# An Hpt Domain and Its Helical Minibinder: A Study in Recognition

The target is the Hpt domain-containing protein from *Tropicimonas isoalkanivorans*, possibly one domain of a longer chain.

Target sequence: MTVSAILSLKYSDSIGLDADVLEALYDQLGPFSADTIVSGAVEELAVRLSDIAPLYRAGRMTDLARLAQSMVAISTQIGLRTLARVAEDVCHCATAEDGTALAATLCRLERIGDRSLTAIWDLQDITV

Starting minibinder sequence: SDEEDEELVESAKEAFKRLVDSIDFENFSRAEKEEQLESIANEVIDGLKLEFPDNGSISKRALYDAIESVEDAKLELI

Computed backbone of the complex, before any changes:
């Protein structure tokens, strides 16, 4: 992944990519190892996004909060700032008694998650 | 009941306002702010549909009133 490709993603305000985090990964680990970590994080985020609706429908709020907590960590690792913040909001809403805010925030999480993963996948296609 | 229906409408409006208040609009253009408000309204509306599917305990009238209250709250800020 090139610096130019990272900067192109930065102009997409919808995902809030922290280019410094991603650049640090590539500088410290080299492009092959960093690509492996980014790909793994994207896969783990995709799995978690697919699990949101089943957990919500099952009323499993503790599991939903734990899932959101893991998404905060994974998103932060690869510089997906907006996704990390929305996942943090889900954690807070899942422990509150505000079902309408939780439902709205879950919809935001799905939307921002889809956008973030699409942007990273597109970036990886450019560097292959 | 009517009391439950009114509670849903107020809850939907309050969720919209809370989500708007969580956003720092300091560096947004007018067009970006309007786009974000539309997005937030749609998120609250989609959340209501997730919370109250077609065969739930809430009447269709209450759901439509709650949706309308979110749209009205959005328009007050645009």
């Amino acid at each position: 992944m090139t610096v130019s490709a990272i900067l192109s993603l930065k102009y997409s305000d919808s995902i809030g990519l922290d280019a410094d985090v991603l650049e640090a990964l590539y500088d410290q680990l080299g492009p092959f190892s960093a690509d492996t970590i980014v790909s793994g994080a994207v896969e783990e985020l995709a799995v978690r996004l697919s699990d949101i609706a089943p957990l919500y429908r099952a009323g499993r709020m503790t599991d939903l909060a734990r899932l959101a907590q893991s998404m905060v960590a994974i998103s932060t690792q690869i510089g997906l700032r907006t996704l990390a913040r929305v996942a943090e909001d889900v954690c807070h809403c899942a422990t509150a008694e505000d079902g309408t805010a939780l439902a709205a925030t879950l919809c935001r999480l799905e939307r921002i998650g889809d956008r973030s993963l699409t942007a990273i996948w597109d970036l990886q296609d450019i560097t292959v | 009941s009517d009391e439950e229906d009114e509670e849903l409408v107020e809850s939907a409006k309050e969720a919209f306002k809370r989500l708007v208040d969580s956003i720092d609009f300091e560096n947004f253009s007018r067009a970006e702010k309007e786009e974000q408000l539309e997005s937030i309204a749609n998120e609250v509306i989609d959340g209501l549909k997730l919370e109250f599917p077609d065969n739930g305990s809430i009447s269709k009238r209450a759901l439509y009133d709650a949706i309308e209250s979110v749209e009205d709250a959005k328009l007050e800020l645009i």

Structures and outcomes alike were computed, not measured, so any predicted effect on binding may prove mistaken.

## Helix 2 beside R111

The first candidate carried S39L, on helix 2 of the binder. The substitution was predicted to be very helpful: computed binding went up by a large margin over the starting design. S39 had made only marginal contact with the target's R111, whereas L39 lay firmly against it. Elsewhere, the binder's E51 added close contact with the target's T100 to the hydrogen bond it already made there. A likely reason for the gain is size, since leucine offers far more nonpolar surface than serine and can cover the carbon-rich part of an arginine side chain. S39L was carried forward, and this design became the running best.

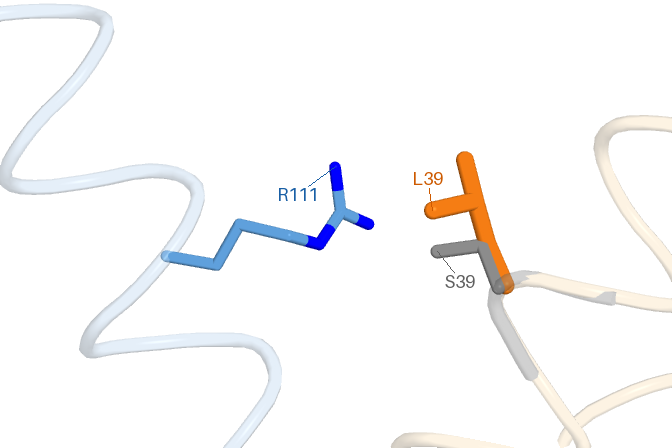
Close-up of S39L with the target's R111; the old side chain is gray, the new one orange and the target's residue blue. The close-ups each come from a single predicted structure, whose polar contacts are dashed; some don't hold up in repeat predictions, and the text doesn't count them.

## Helix 1 near T100

The next candidate tested A12S, on helix 1. It was predicted to be harmless, with computed binding practically unchanged from the running best. A12 had only grazed the target's T100, and S12 did the same. The neighboring S11 gained a hydrogen bond to T100, but this brought no clear predicted benefit. Serine is only slightly larger than alanine, which probably explains why the helix tolerated it. The substitution was not carried forward, and A12 remained.

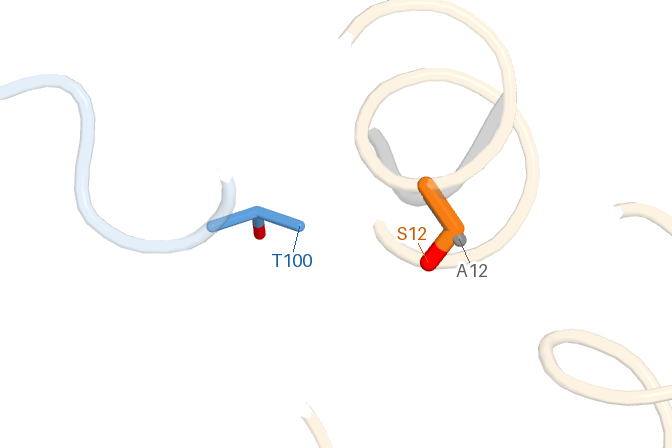
Close-up of A12S with the target's T100.

The same position then received A12L. This substitution was predicted to be very harmful, and computed binding fell far below the running best. In place of alanine's light touch on T100, the model offered no placement of the variant that could be trusted, so no new contact can be described. Leucine is much bulkier than alanine or serine, and the likeliest problem is a lack of room between helix 1 and the target. A12 was kept.

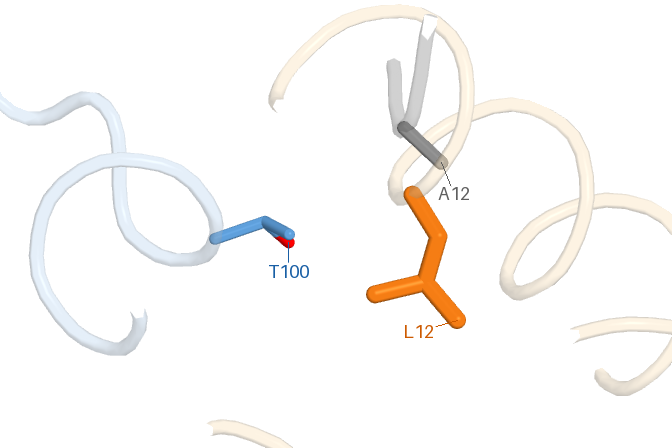
Close-up of A12L with the target's T100.

## Leucine 19 and the loop

L19V shortened a nonpolar side chain further along helix 1. Computed binding went down sharply against the running best. L19 had rested against the target's A104 and R108, while its backbone formed a hydrogen bond to R108. With V19, the predicted complex lost its definition and neither contact could be relied on. Valine is still nonpolar, so the loss of greasy character cannot be the reason; its smaller size may leave the contact with A104 and R108 underfilled. L19 stayed in the running best.

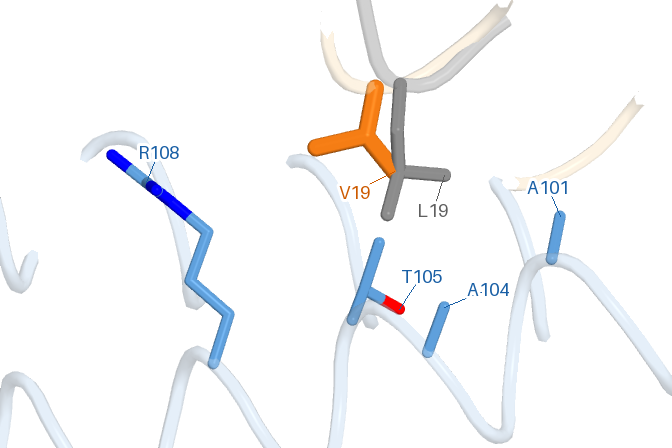
Close-up of L19V with the target's A101, A104, T105 and R108.

F52L came next, in the loop after helix 2. It too was predicted to be very harmful compared with the running best. F52 had no lasting contact with the target, and the L52 variant had no dependable bound arrangement. The interface contacts therefore do not explain the result. Perhaps the large aromatic ring supports the binder's own fold, a role that a smaller, non-aromatic leucine might fill less well, but the contacts cannot confirm this. F52 was retained.

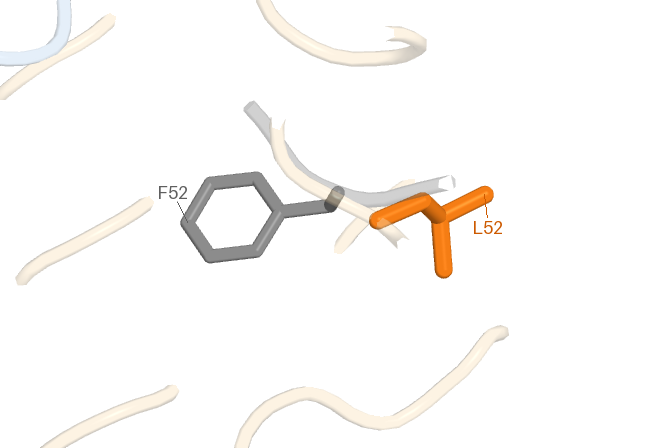
Close-up of F52L, with no target residue close enough to be drawn.

## The acid facing R108 and R111

E43N replaced an acidic residue on helix 2 with a neutral, polar one. Computed binding dropped far below the running best. E43 had lain against the target's R108 and formed salt bridges with both R108 and R111. No trustworthy pose emerged for N43. Asparagine carries no charge, so it cannot form salt bridges with the two arginines, and that loss is a plausible cause of the predicted damage. E43 remained in the running best.

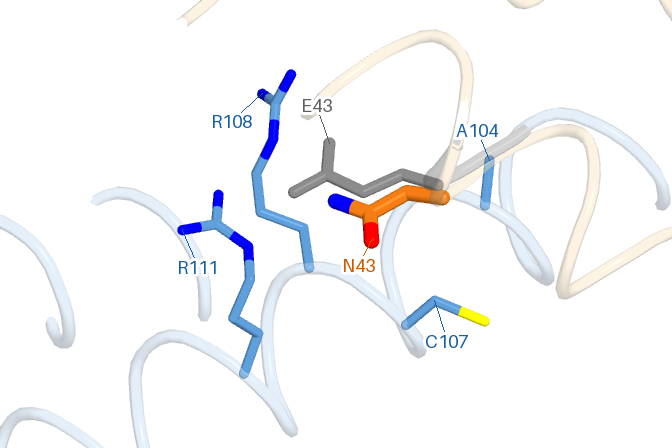
Close-up of E43N, the variant laid onto the earlier design's pose, with the target's A104, C107, R108 and R111.

## T100 between two helices

A12N brought a third side chain to position 12 of helix 1. It was predicted to be harmful, a plain step down from the running best though not among the steepest falls. N12 made fuller contact with the target's T100 than A12 had, and the binder's L50 gained contact with A103. Against this, E51 lost both its hydrogen bond to T100 and its close contact with that residue. The likely inference is that asparagine, larger than alanine or serine, gained its own contact at the expense of a more useful one nearby. The substitution was set aside.

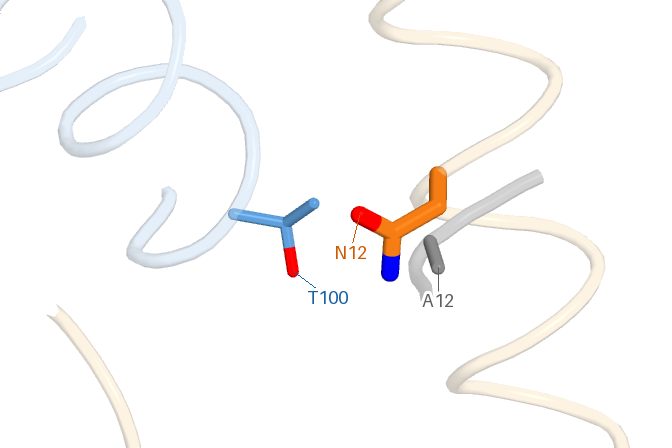
Close-up of A12N with the target's T100.

E51V then altered the partner on helix 2 directly. This substitution was predicted to be very harmful, with computed binding well below that of the running best. E51 had both hydrogen-bonded to T100 and rested against it; V51 gave no settled picture of the interface. Valine's side chain cannot form hydrogen bonds, so T100 probably lost a polar partner that a nonpolar group could not replace. E51 stayed.

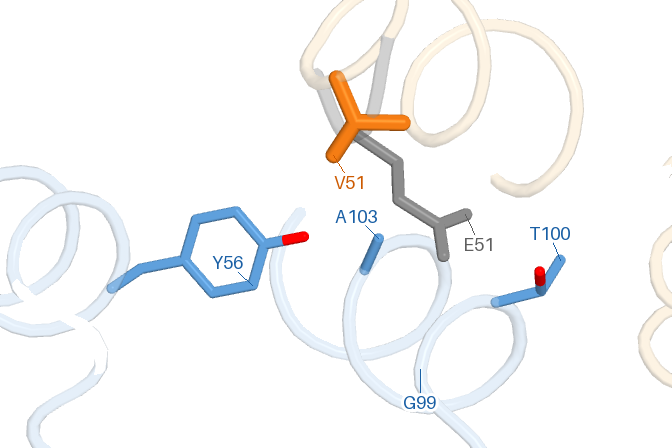
Close-up of E51V, the variant laid onto the earlier design's pose, with the target's Y56, G99, T100 and A103.

## Helix 1 facing D98 and R108

R18N exchanged a positively charged residue on helix 1 for a neutral one. Against the running best, computed binding went down by a large amount. R18 had formed a salt bridge with the target's D98, and the N18 complex could not be placed with confidence. Asparagine cannot make that charge pairing, but whether its loss accounts for so large a fall cannot be read from the contacts. R18 was kept at this stage.

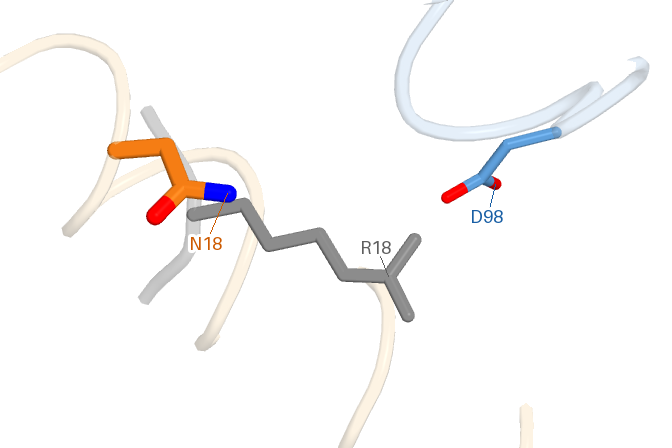
Close-up of R18N with the target's D98.

L19G returned to the leucine next door and removed its side chain altogether. The predicted effect was again very harmful relative to the running best. L19's contact with A104 and R108, together with its backbone hydrogen bond to R108, gave way to an unresolved pose. Glycine has no side chain with which to cover those target residues, and it also makes helices more flexible. Either property could contribute, but the result agrees with L19V in suggesting that leucine's size matters here. L19 was retained.

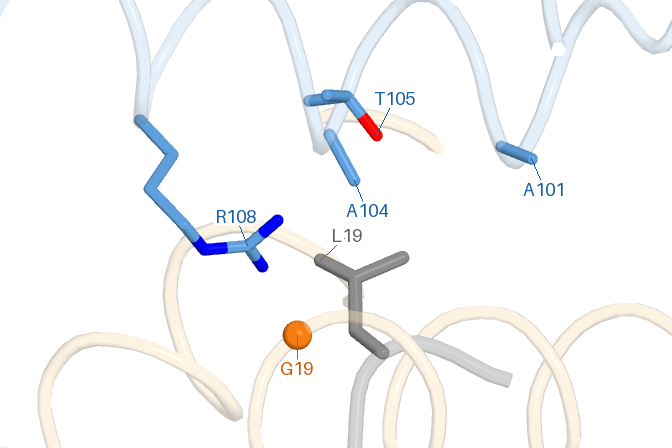
Close-up of L19G with the target's A101, A104, T105 and R108.

## The inner face of helix 2 and its neighbors

The following candidate combined I23Y + G47Y + E51N, spanning the loop after helix 1 and two positions on helix 2. Together they were predicted to be very harmful, far below the running best. I23 had lightly met the target's R108; G47 had sat at the edge of contact with A103, A104 and C107; E51 had held T100 by a hydrogen bond and close contact. None of the new residues had a reliable position. A large tyrosine in place of glycine is a plausible source of crowding, but the three effects cannot be separated. None was carried forward.

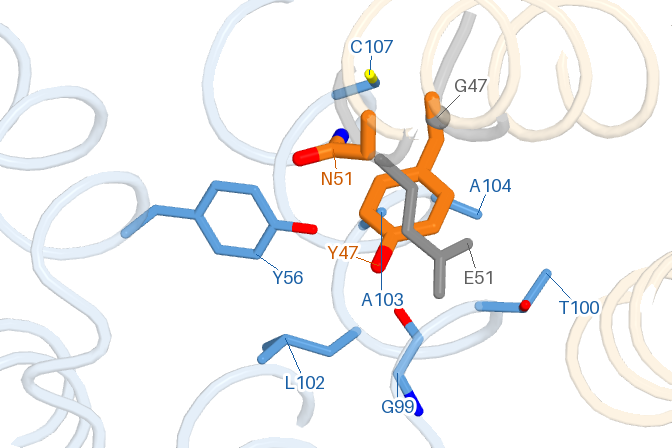
Close-up of G47Y and E51N, the variant laid onto the earlier design's pose, with the target's Y56, G99, T100, L102, A103, A104 and C107.

Another triple candidate held R18Y + S22W on helix 1 and V44M on helix 2. Computed binding again fell far short of the running best. Before the change, R18 had paired with D98, S22 had hydrogen-bonded to R108, and V44 had rested against A104. Afterward, the model gave no convincing account of how the binder sat. Tyrosine and tryptophan are much bulkier than the residues they would need to replace at a close interface, so crowding is possible, but no single substitution can be blamed. All three original residues stayed.

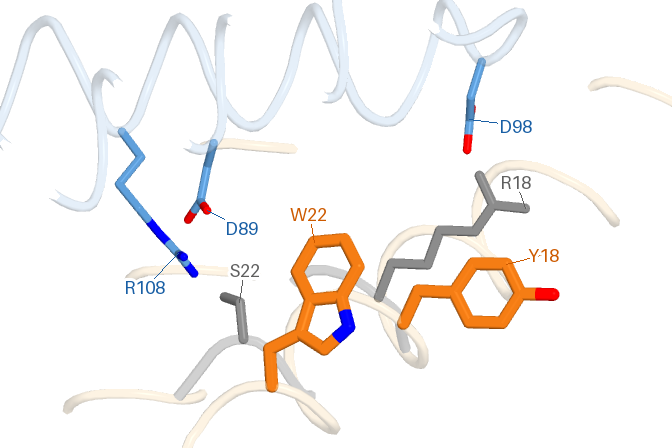
Close-up of S22W and R18Y, the variant laid onto the earlier design's pose, with the target's D89, D98 and R108.

V44N tested the helix 2 valine alone. It was predicted to be very harmful, with a large drop from the running best. V44 had nestled against the target's A104; N44 still reached that alanine, but only at its margin. Asparagine is polar and suits a nonpolar neighbor less well, which probably contributed to the weaker contact and the lower predicted affinity. V44 was kept.

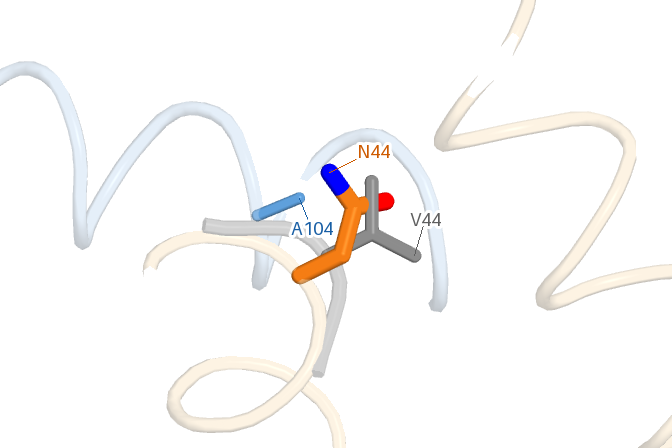
Close-up of V44N with the target's A104.

G47I, also tried alone, placed a branched side chain at the helix 2 glycine. Computed binding went down sharply against the running best. G47 had only skimmed A103, A104 and C107, and I47 yielded no dependable arrangement. With three target residues already so near, the added bulk probably had nowhere to go. G47 remained.

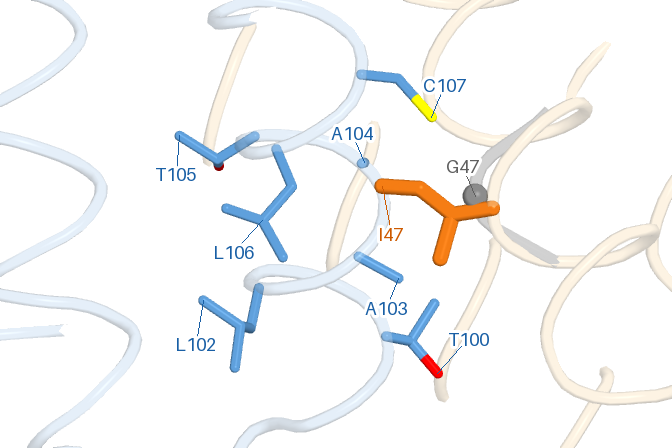
Close-up of G47I, the variant laid onto the earlier design's pose, with the target's T100, L102, A103, A104, T105, L106 and C107.

## The acidic contact and two outlying positions

The next candidate joined E32Q + E43D on helix 2 with L77A on helix 3. The set was predicted to be helpful, a plain improvement on the running best. Positions 32 and 77 had no lasting contact with the target before or after. At position 43, aspartate kept contact with R108 and the salt bridge with R111, gave up the salt bridge with R108, and added contact with C107.

The surroundings shifted as well. S11 came to rest against T100 and I23 against R108, while S22 exchanged its hydrogen bond to R108 for one to D89. L19 lost both its backbone hydrogen bond to R108 and its side-chain contact there. Aspartate's retained negative charge fits the arginine-rich surroundings, but the gain cannot be assigned to any one of the three substitutions. All were carried forward together in the new running best.

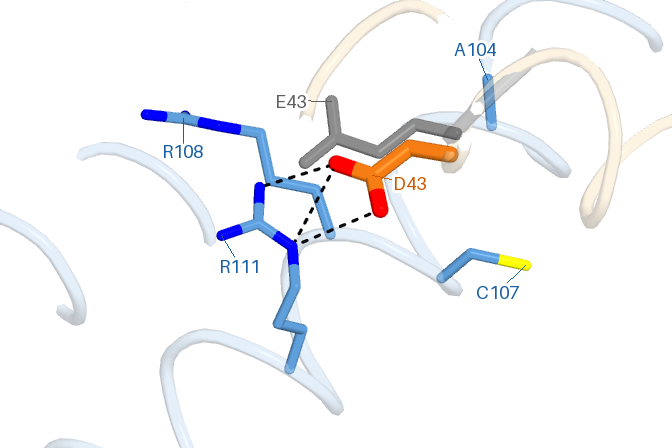
Close-up of E43D with the target's A104, C107, R108 and R111.

## The loop and the nonpolar contacts of helix 2

I23E + L39R + L50V then changed one loop residue and two on helix 2. The combination was predicted to be very harmful compared with the new running best. I23 had lain against R108, L39 against R111, and L50 against Y56 and A103; the variant's pose was too uncertain to show what replaced these contacts. One possible difficulty is that L39R sets a positive charge near R111, which is also positive. Still, the candidate does not reveal how much each substitution contributed. I23, L39 and L50 were all retained.

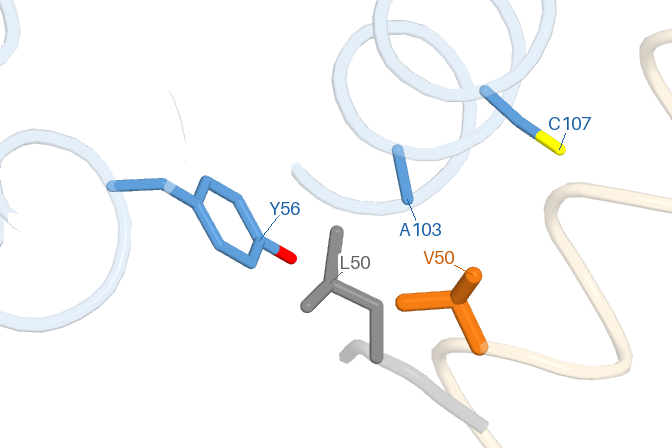
Close-up of L50V with the target's Y56, A103 and C107.

## Position 18 revisited

R18S placed a small, neutral residue on helix 1, now in the background containing Q32, D43 and A77. It was predicted to be helpful, and computed binding went up plainly over the running best. R18's salt bridge with D98 disappeared, and S18 made no steady contact with the target. The binder's E35 also came close to the target's D13, an approach of like charges that would not ordinarily be favorable. The contacts thus do not explain the gain. They do suggest that the D98 salt bridge was dispensable in this background, although R18N had fared badly in the earlier one. R18S was carried forward.

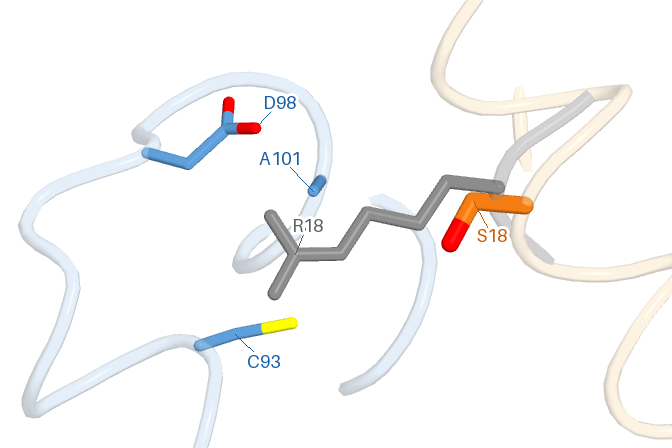
Close-up of R18S with the target's C93, D98 and A101.

This last candidate was the best design overall, with computed binding far above that of the starting design. It combines R18S, E32Q, S39L, E43D and L77A, and its predicted interface is well defined.

Final minibinder sequence: SDEEDEELVESAKEAFKSLVDSIDFENFSRAQKEEQLELIANDVIDGLKLEFPDNGSISKRALYDAIESVEDAKLEAI

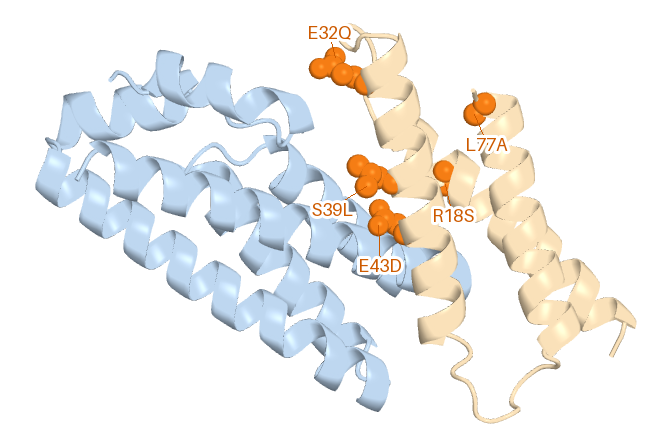
The whole final complex, with the target pale blue, the binder pale orange and the side chains that differ from the start shown as orange spheres.

## What this target wants from a binder

The predictions favor a binder whose helix 2 supplies most of the interface, supported by helix 1 and the loop that follows it. Near the target's R111, position 39 favors a sizeable nonpolar side chain: leucine was predicted to be much better than serine. Position 43 favors an acid facing R108 and R111. Neutral asparagine was predicted to be very harmful there, while aspartate appeared in a helpful combination, though its own share is unknown.

Close to A104, the predictions favor leucine at position 19, with both valine and glycine faring badly, and valine rather than polar asparagine at position 44. Glycine at 47 is best left alone, since isoleucine was predicted to be very harmful and tyrosine failed within a combination. Around T100, position 12 should stay small: alanine and serine were nearly equivalent, asparagine was worse and leucine much worse. Glutamate at 51 is favored for its polar contact with T100. I23 and L50 also make nonpolar contacts in the final model, but their replacements were tested only in groups, so their individual importance remains open.

Two cautions concern residues that contacts alone would misjudge. F52 does not steadily touch the target, yet replacing it was predicted to be very harmful. Position 18 depends on its setting or on the exact replacement: serine was helpful in the later background, asparagine very harmful in the earlier one, so a visible salt bridge is not proof that a residue is indispensable. Overall, the predictions advise against bulk at positions 12 and 47, loss of the acid at 43, and trimming or removing the leucine at 19.